Reshaping a nanobody against a YueH-like protein

The target is a small YueH-like protein from the Paenibacillaceae. Its binding site joins an aspartate-rich helix to strands bearing aromatic side chains, with a short loop and an acidic tail nearby.

Target sequence: MNVTIIHAEMTQDPEKGYKGSVQFEVEGHKQPYEIILQLTSIRGTTWDYSLHFAKESGSEEQINAVEKAIEEDDDLFDDLIDAAAATLPEDEEA

Starting nanobody: QVQLQESGGGLVQPGGSLRLSCAASGTSSLGLYMGWYRQAPGKERELVASIRYRGTTNYAESVEGRFTISRDNVKNTLYLQMNSLKPEDTAMYYCRDIYRGSWGQGTQVTVSS

Predicted complex (target, then binder):
């Protein structure tokens, strides 16, 4: 499954942990997607996600295929998190 | 600020083993893209092992098959198991968030007969 990142962002909240958003296209799919990513302090190292169409609704079969790929392909999911996490500010230099 | 504390270094003979630990404190999380780096005298720091968000690992060619990175969510600790140690593994070892982390004090590993 070939994805192209359109937009990515992530923010850190001391109470809620990390929250990210990635908008992406999948080759051959009708509509782009958005994945919401969250690492909460109560889970430590577990990333949760929700997946939906970025703008207009597309094919239900296609979004179900994307969700299945995210569940089964750790590299795909890690690449999406990485795209968002790379936008975090670096530690400030003194 | 996130504080990462390395430990477990020491003096070991060639062929020996060590397990390094990296403890996170405060509200820090080891759920990000994490790495172990090393720096030998007179050289730049280099990444030797990394672990991604869902646990996919990667290793420098010089340590592949000998070192294993892992983390324990319950203990909030990152590990580096080092087997079949060689003199060229002698260095100060650091754990760090790949994108954002500050450098800690490190833990010294010395491999000498």
């Amino acid at each position: 499954m070939n994805v192209t990142i359109i937009h990515a962002e992530m923010t850190q909240d001391p109470e809620k942990g990390y929250k990210g958003s990635v908008q992406f296209e999948v080759e051959g799919h009708k509509q782009p997607y958005e994945i919401i990513l969250q690492l909460t302090s109560i889970r430590g190292t577990t990333w949760d996600y929700s997946l939906h169409f970025a703008k207009e609704s597309g094919s239900e079969e296609q979004i179900n295929a994307v969700e299945k790929a995210i569940e089964e392909d750790d590299d795909l999911f890690d690449d999406l998190i990485d795209a968002a996490a790379a936008t975090l500010p670096e530690d400030e230099e003194a | 600020q996130v504080q990462l504390q390395e430990s477990g270094g020491g003096l070991v003979q060639p062929g020996g083993s060590l397990r390094l630990s990296c403890a996170a404190s405060g509200t820090s999380s080891l759920g990000l893209y994490m790495g172990w780096y090393r720096q030998a005298p007179g050289k730049e720091r280099e990444l030797v092992a990394s672990i991604r968000y869902r646990g996919t690992t990667n290793y420098a060619e010089s340590v592949e098959g000998r070192f294993t990175i892992s983390r324990d969510n319950v203990k909030n600790t990152l590990y580096l198991q080092m087997n079949s140690l060689k003199p060229e593994d002698t260095a100060m070892y650091y754990c760090r968030d790949i994108y954002r982390g500050s450098w800690g004090q490190g833990t010294q590993v010395t491999v000498s007969s």

Residues are numbered sequentially along each chain, not by an antibody scheme. All structures and outcomes here are computed predictions, untested by experiment. Each variant makes one substitution in the template, the best design so far.

1. Binder Arg100, in CDR3, hydrogen-bonds to the target's Tyr18 and rests on Leu88. Does R100T lose or gain affinity? Neither, by prediction, and the template stays. Thr100 makes a backbone hydrogen bond with target Asp91 instead, which may offset the lost contacts.

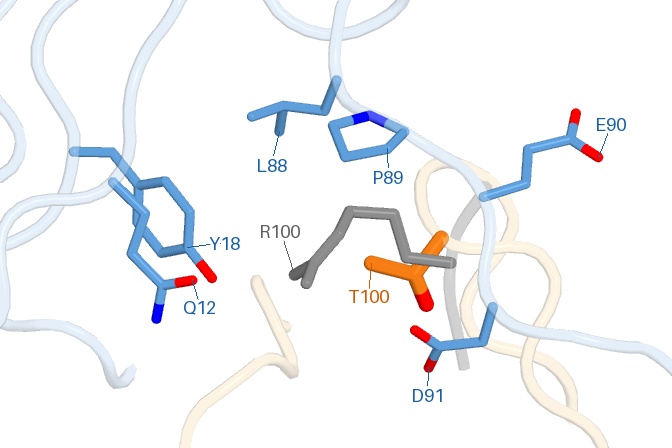
R100T near target Tyr18, Leu88 and Asp91, with the old side chain gray, the new one orange and target residues blue. In every panel, a dashed line is a polar contact in that particular model; the text follows the consensus of the predictions, so the two can differ.

2. In CDR2, Arg54 forms a salt bridge with the target's Asp74, lies against Phe77 and Asp78, and hydrogen-bonds to Asp78 and the Ile70 backbone. Were the binder to carry R54N, how would it fare? Likely far worse. No reliable complex emerges, perhaps because asparagine lacks both arginine's charge and its reach.

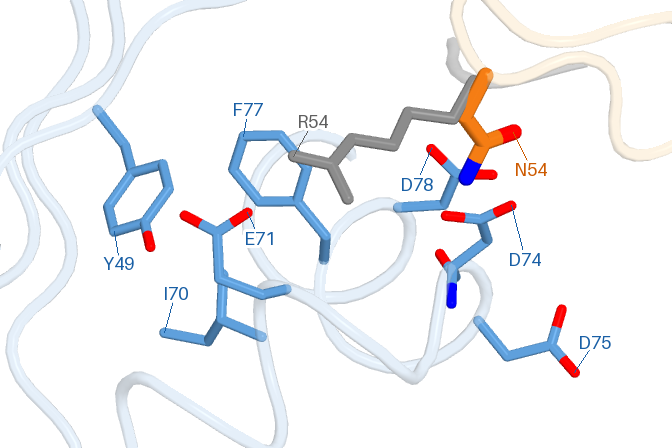
R54N, laid onto the template's pose, with target Ile70, Asp74, Phe77 and Asp78.

3. Binder Tyr53 nestles among the target's Trp47, Asp78, Ile81 and Ala85 and hydrogen-bonds to Asp82. How does Y53W change affinity? It probably lowers it sharply, leaving the binder's placement uncertain. Tryptophan has no hydroxyl and may be too broad for this space.

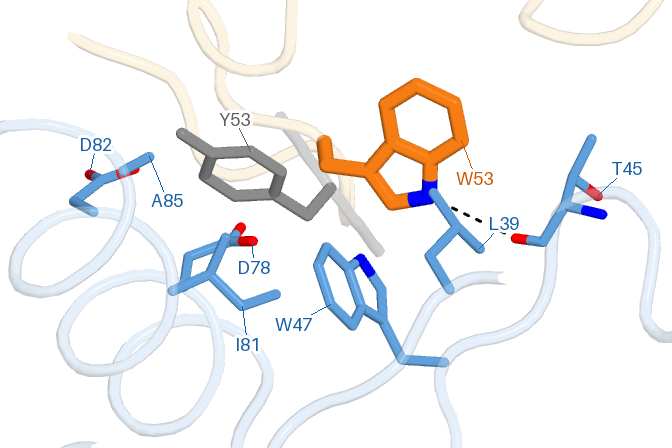
Y53W with target Trp47, Asp78, Ile81, Asp82 and Ala85.

4. Leu32, in CDR1, leans on the target's Tyr18 and Trp47. How does binding shift, if at all, with L32N? Predicted binding shifts downward, and no convincing pose remains. A polar amide is presumably a poor substitute for leucine against aromatic rings.

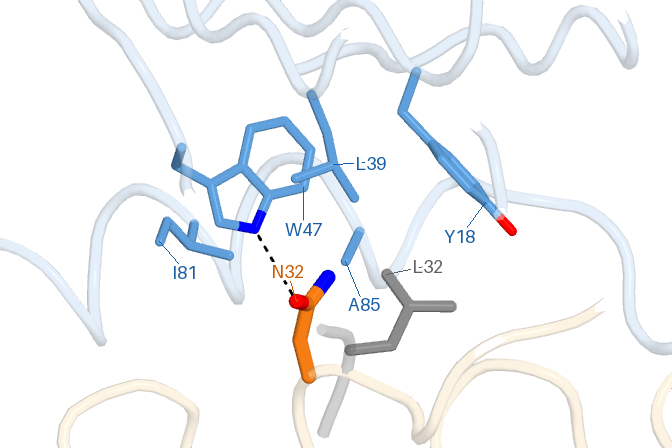
L32N with target Tyr18, Trp47 and Ile81.

5. Binder Leu30 only grazes the target's Thr45. Does the L30F variant lose or gain affinity? It is predicted to lose a great deal and finds no dependable pose. So light a contact doesn't explain the drop, though the ring might disturb the shape of CDR1.

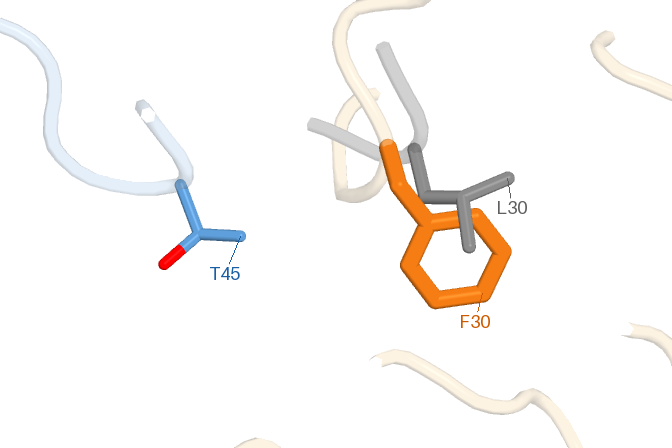
L30F beside target Thr45.

6. Binder Arg54 reaches along the target's helix from Ile70 to Asp78, pairing with Asp74. With R54K, how would the binder fare? Likely worse than the template, with no trustworthy pose. Lysine keeps the charge, so arginine's flat guanidinium group, with its spread of hydrogen-bond donors, seems to matter too.

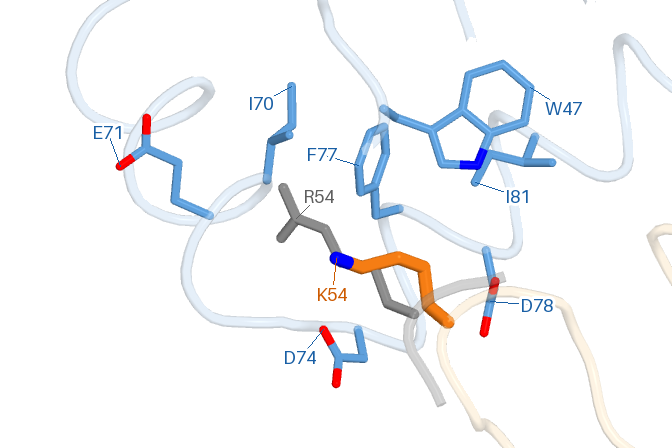
R54K with target Ile70, Asp74, Phe77 and Asp78.

7. The same arginine also uses its backbone to hydrogen-bond to target Asp78. What does R54P do to affinity? It probably lowers it greatly, and the complex is left ill-defined. Proline removes both the guanidinium and the backbone NH, and it may distort the turn.

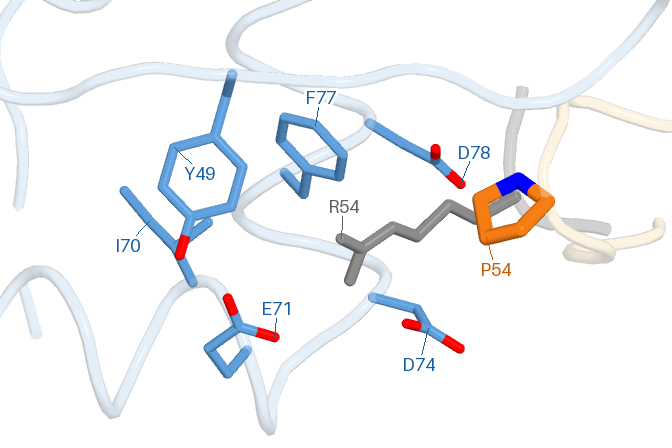
R54P, laid onto the template's pose, with target Ile70, Asp74, Phe77 and Asp78.

8. Next door, binder Gly55 just brushes the target's Asp78. Does binding shift with G55Y? It shifts far downward in the prediction, with no settled pose. The contacts offer little explanation, but this CDR2 turn may need backbone angles that suit glycine.

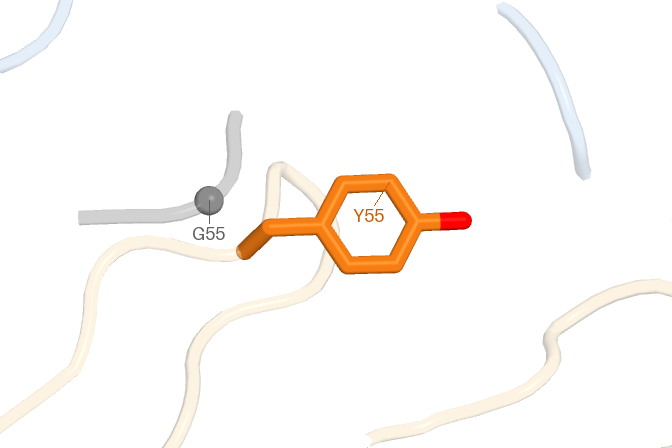
G55Y, with no target residue close enough to be drawn.

9. In CDR1, Ser29 hydrogen-bonds to the backbone of target Gly44. Does S29F lose or gain affinity? It gains predicted affinity and becomes the template. Phe29 only skims the target's Tyr18 and Thr45, but its neighbors engage: the backbones of Thr27 and Ser28 bond to target Gln12 and Tyr18 respectively, and Leu30 settles on Tyr18. The benefit seems to come from repositioning the loop.

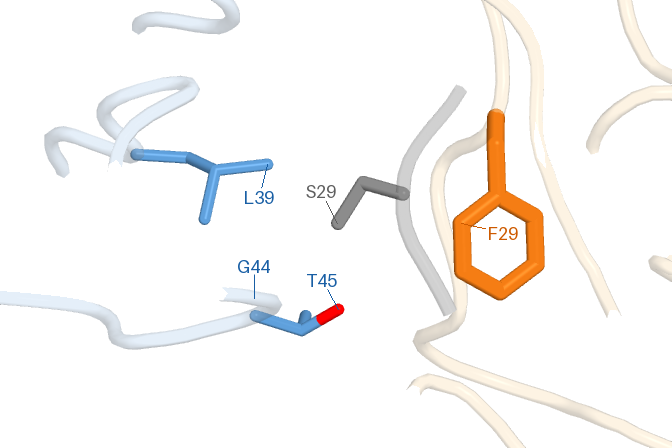
S29F with target Leu39, Gly44 and Thr45.

10. Binder Ser28 now has that backbone bond to the target's Tyr18. Were the binder to carry S28G, how would it fare? Likely better, so this variant becomes the template. Gly28 scarcely meets Tyr18, and Thr27 loses its bond to Gln12. In exchange, Phe29 rests on target Thr45, Tyr53 meets Thr46, and the Leu30 backbone bonds to Trp47. Glycine's flexibility may let the loop seat more closely.

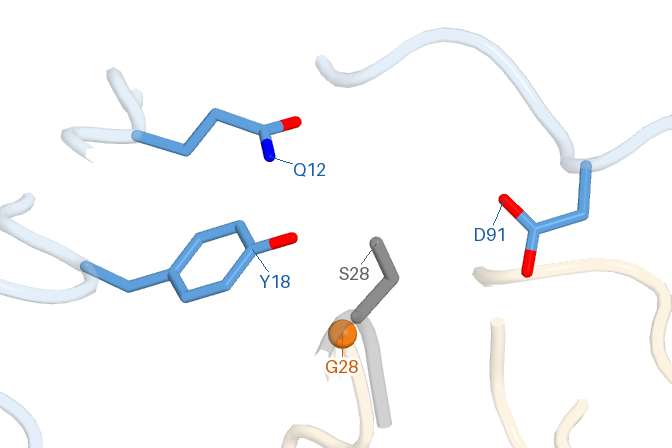
S28G with target Gln12, Tyr18 and Asp91.

11. In this template, Leu30 sits against the target's Tyr18 and Trp47, with a backbone bond to the latter. How does L30F change affinity here? It probably lowers it steeply. Phe30 touches Tyr18, Ala85 and Leu88 but leaves Trp47, while binder Asn76 loses a hydrogen bond to Thr45 and Tyr99 parts from Ala86. As before, the ring may be too bulky for the loop to sit properly.

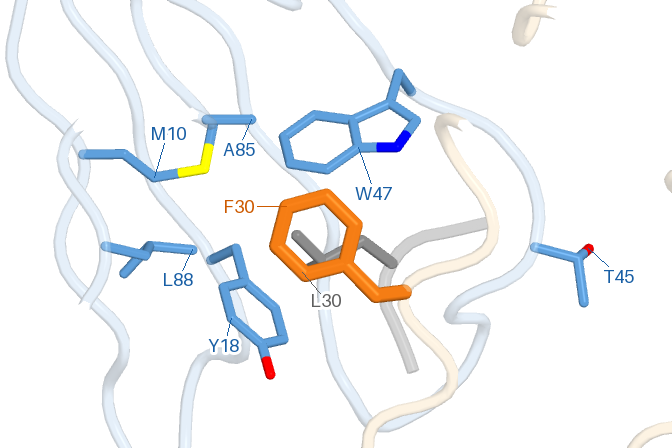
L30F with target Tyr18, Trp47, Ala85 and Leu88.

12. Binder Phe29 lies on the target's Thr45. Which way, if any, does binding shift with F29G? Far downward, by prediction, and no credible pose is found. Since phenylalanine also outranks serine here, its bulk may help hold CDR1 in shape. A second consecutive glycine could also leave the loop too loose.

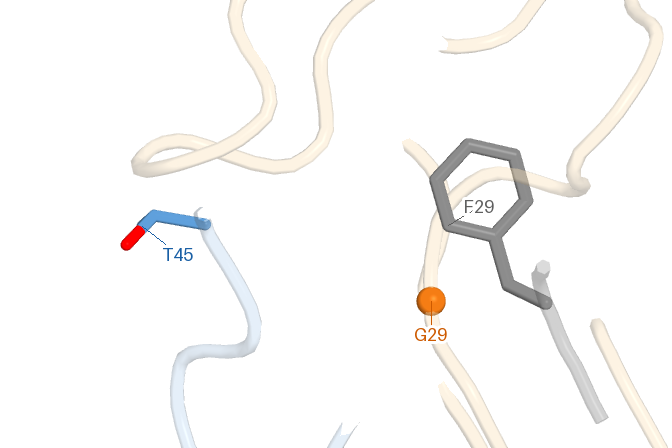
F29G beside target Thr45.

13. Binder Leu30 remains against the target's Tyr18 and Trp47. Does L30A lose or gain affinity? It is predicted to lose. Ala30 keeps the Tyr18 contact and the backbone bond but no longer packs against Trp47, and new contacts elsewhere, such as Leu32 with target Met10, don't compensate. Leucine's size appears to fit better than either alanine's or phenylalanine's.

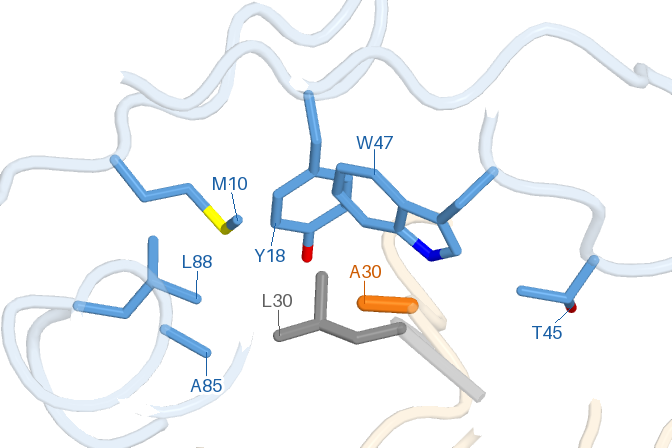
L30A with target Met10, Tyr18 and Trp47.

14. Thr56, in CDR2, hydrogen-bonds to the target's Asp75. How would a binder carrying T56S fare? Likely on par with the template, which is kept. Ser56 makes the same bond, although Phe29 slips off target Thr45. Threonine's methyl group seems dispensable.

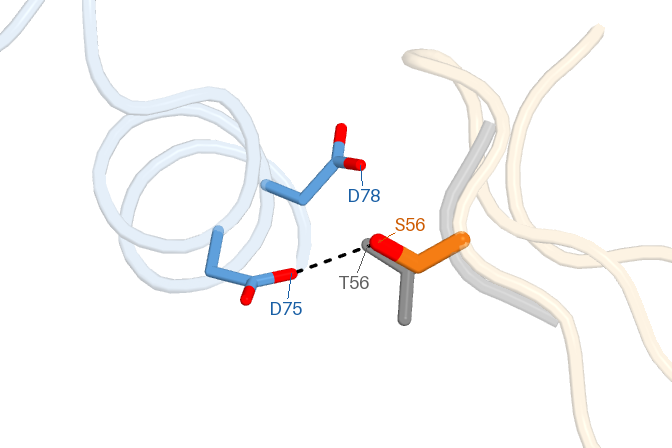
T56S with target Asp75 and Asp78.

15. Binder Gly31 has only a faint contact with the target's Thr45. How does G31H change affinity? It probably lowers it. His31 presses on Thr45 and bonds to the Gly44 backbone, but Phe29 leaves Thr45, Tyr53 leaves Thr46, and Arg52 loses a salt bridge with target Asp75. The added side chain may nudge both loops out of place.

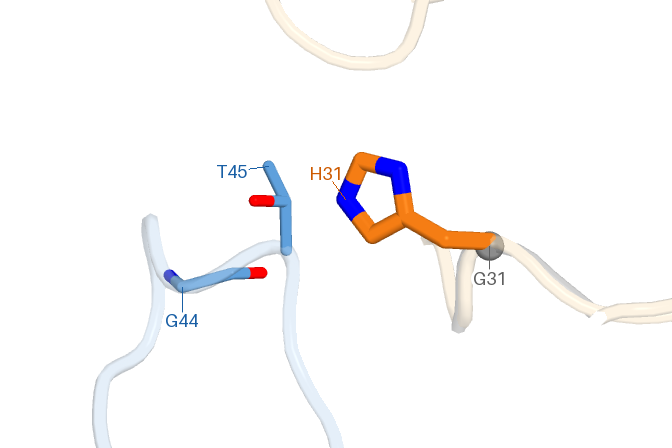
G31H with target Gly44 and Thr45.

16. Binder Arg100 now lies against the target's Asp91, with a salt bridge and a backbone hydrogen bond. Does binding shift with R100L? Predicted binding shifts downward. Leu100 keeps only the backbone bond. Leu30 loses its bond to target Trp47 and Tyr53 its contact with Thr46, though Gly28 and Tyr53 find new hydrogen bonds. Threonine was tolerated in the starting design, so the trouble may be a greasy side chain beside the acidic tail more than the missing charge.

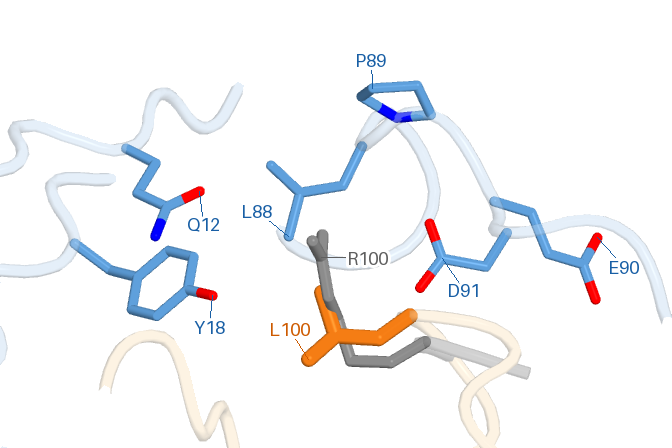
R100L with target Tyr18, Glu90 and Asp91.

17. Tyr99, in CDR3, hydrogen-bonds to the target's Asp82 and rests on Ala85 and Ala86. Does Y99A lose or gain affinity? It gains in the prediction and becomes the template. Ala99 makes no lasting target contact and Arg100 loses its salt bridge with Asp91, while Thr56 sits closer against target Asp75. These contacts don't readily explain the gain, though removing the ring may ease the fit against the helix.

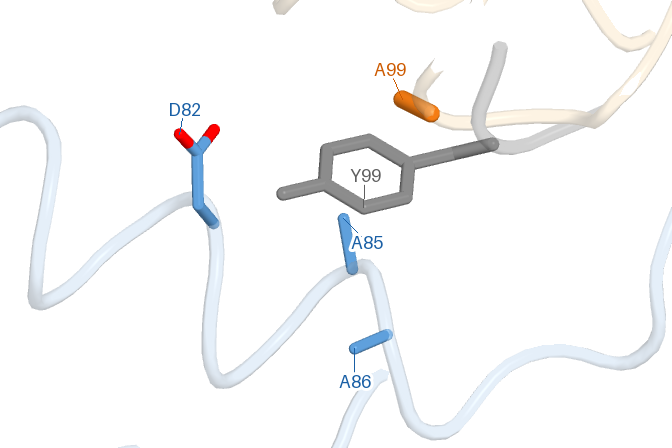
Y99A with target Asp82, Ala85 and Ala86.

The best design carries S28G, S29F and Y99A. It is predicted to bind far better than the start, with a confidently modelled interface.

Final sequence: QVQLQESGGGLVQPGGSLRLSCAASGTGFLGLYMGWYRQAPGKERELVASIRYRGTTNYAESVEGRFTISRDNVKNTLYLQMNSLKPEDTAMYYCRDIARGSWGQGTQVTVSS

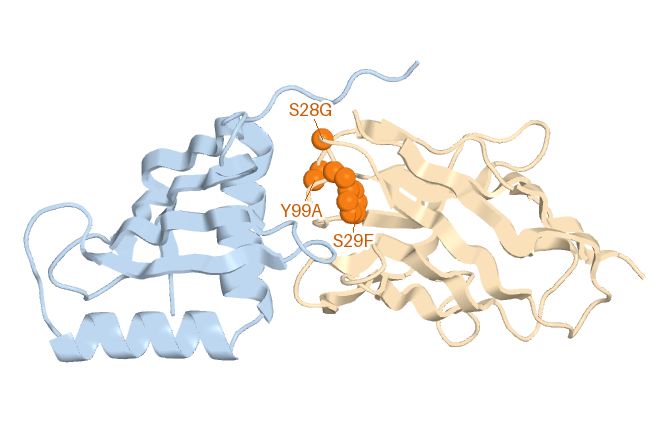
The final complex, with the target pale blue, the binder pale orange and side chains that differ from the start as orange spheres.

Against the target's acidic helix, the predictions favor arginine at binder position 54, tyrosine at 53 beside target Trp47 and Phe77, and glycine at 55. Threonine or serine at 56 supplies a hydroxyl for target Asp75. Binder Arg52 pairs with Asp75, Asp79 and Asp82, though it is never varied.

In CDR1, they favor leucines at 30 and 32 against the target's aromatic patch, phenylalanine at 29 over Thr45, and glycines at 28 and 31. In CDR3, they prefer alanine to tyrosine at 99 and retain Arg100, which joins the binder's N-terminus and Ser102 around target Asp91.

The changes they disfavor are replacing Arg54, even with lysine, adding bulk at 30, 31, 53 or 55, trimming 29 or 30, making 32 polar, and putting leucine at 100.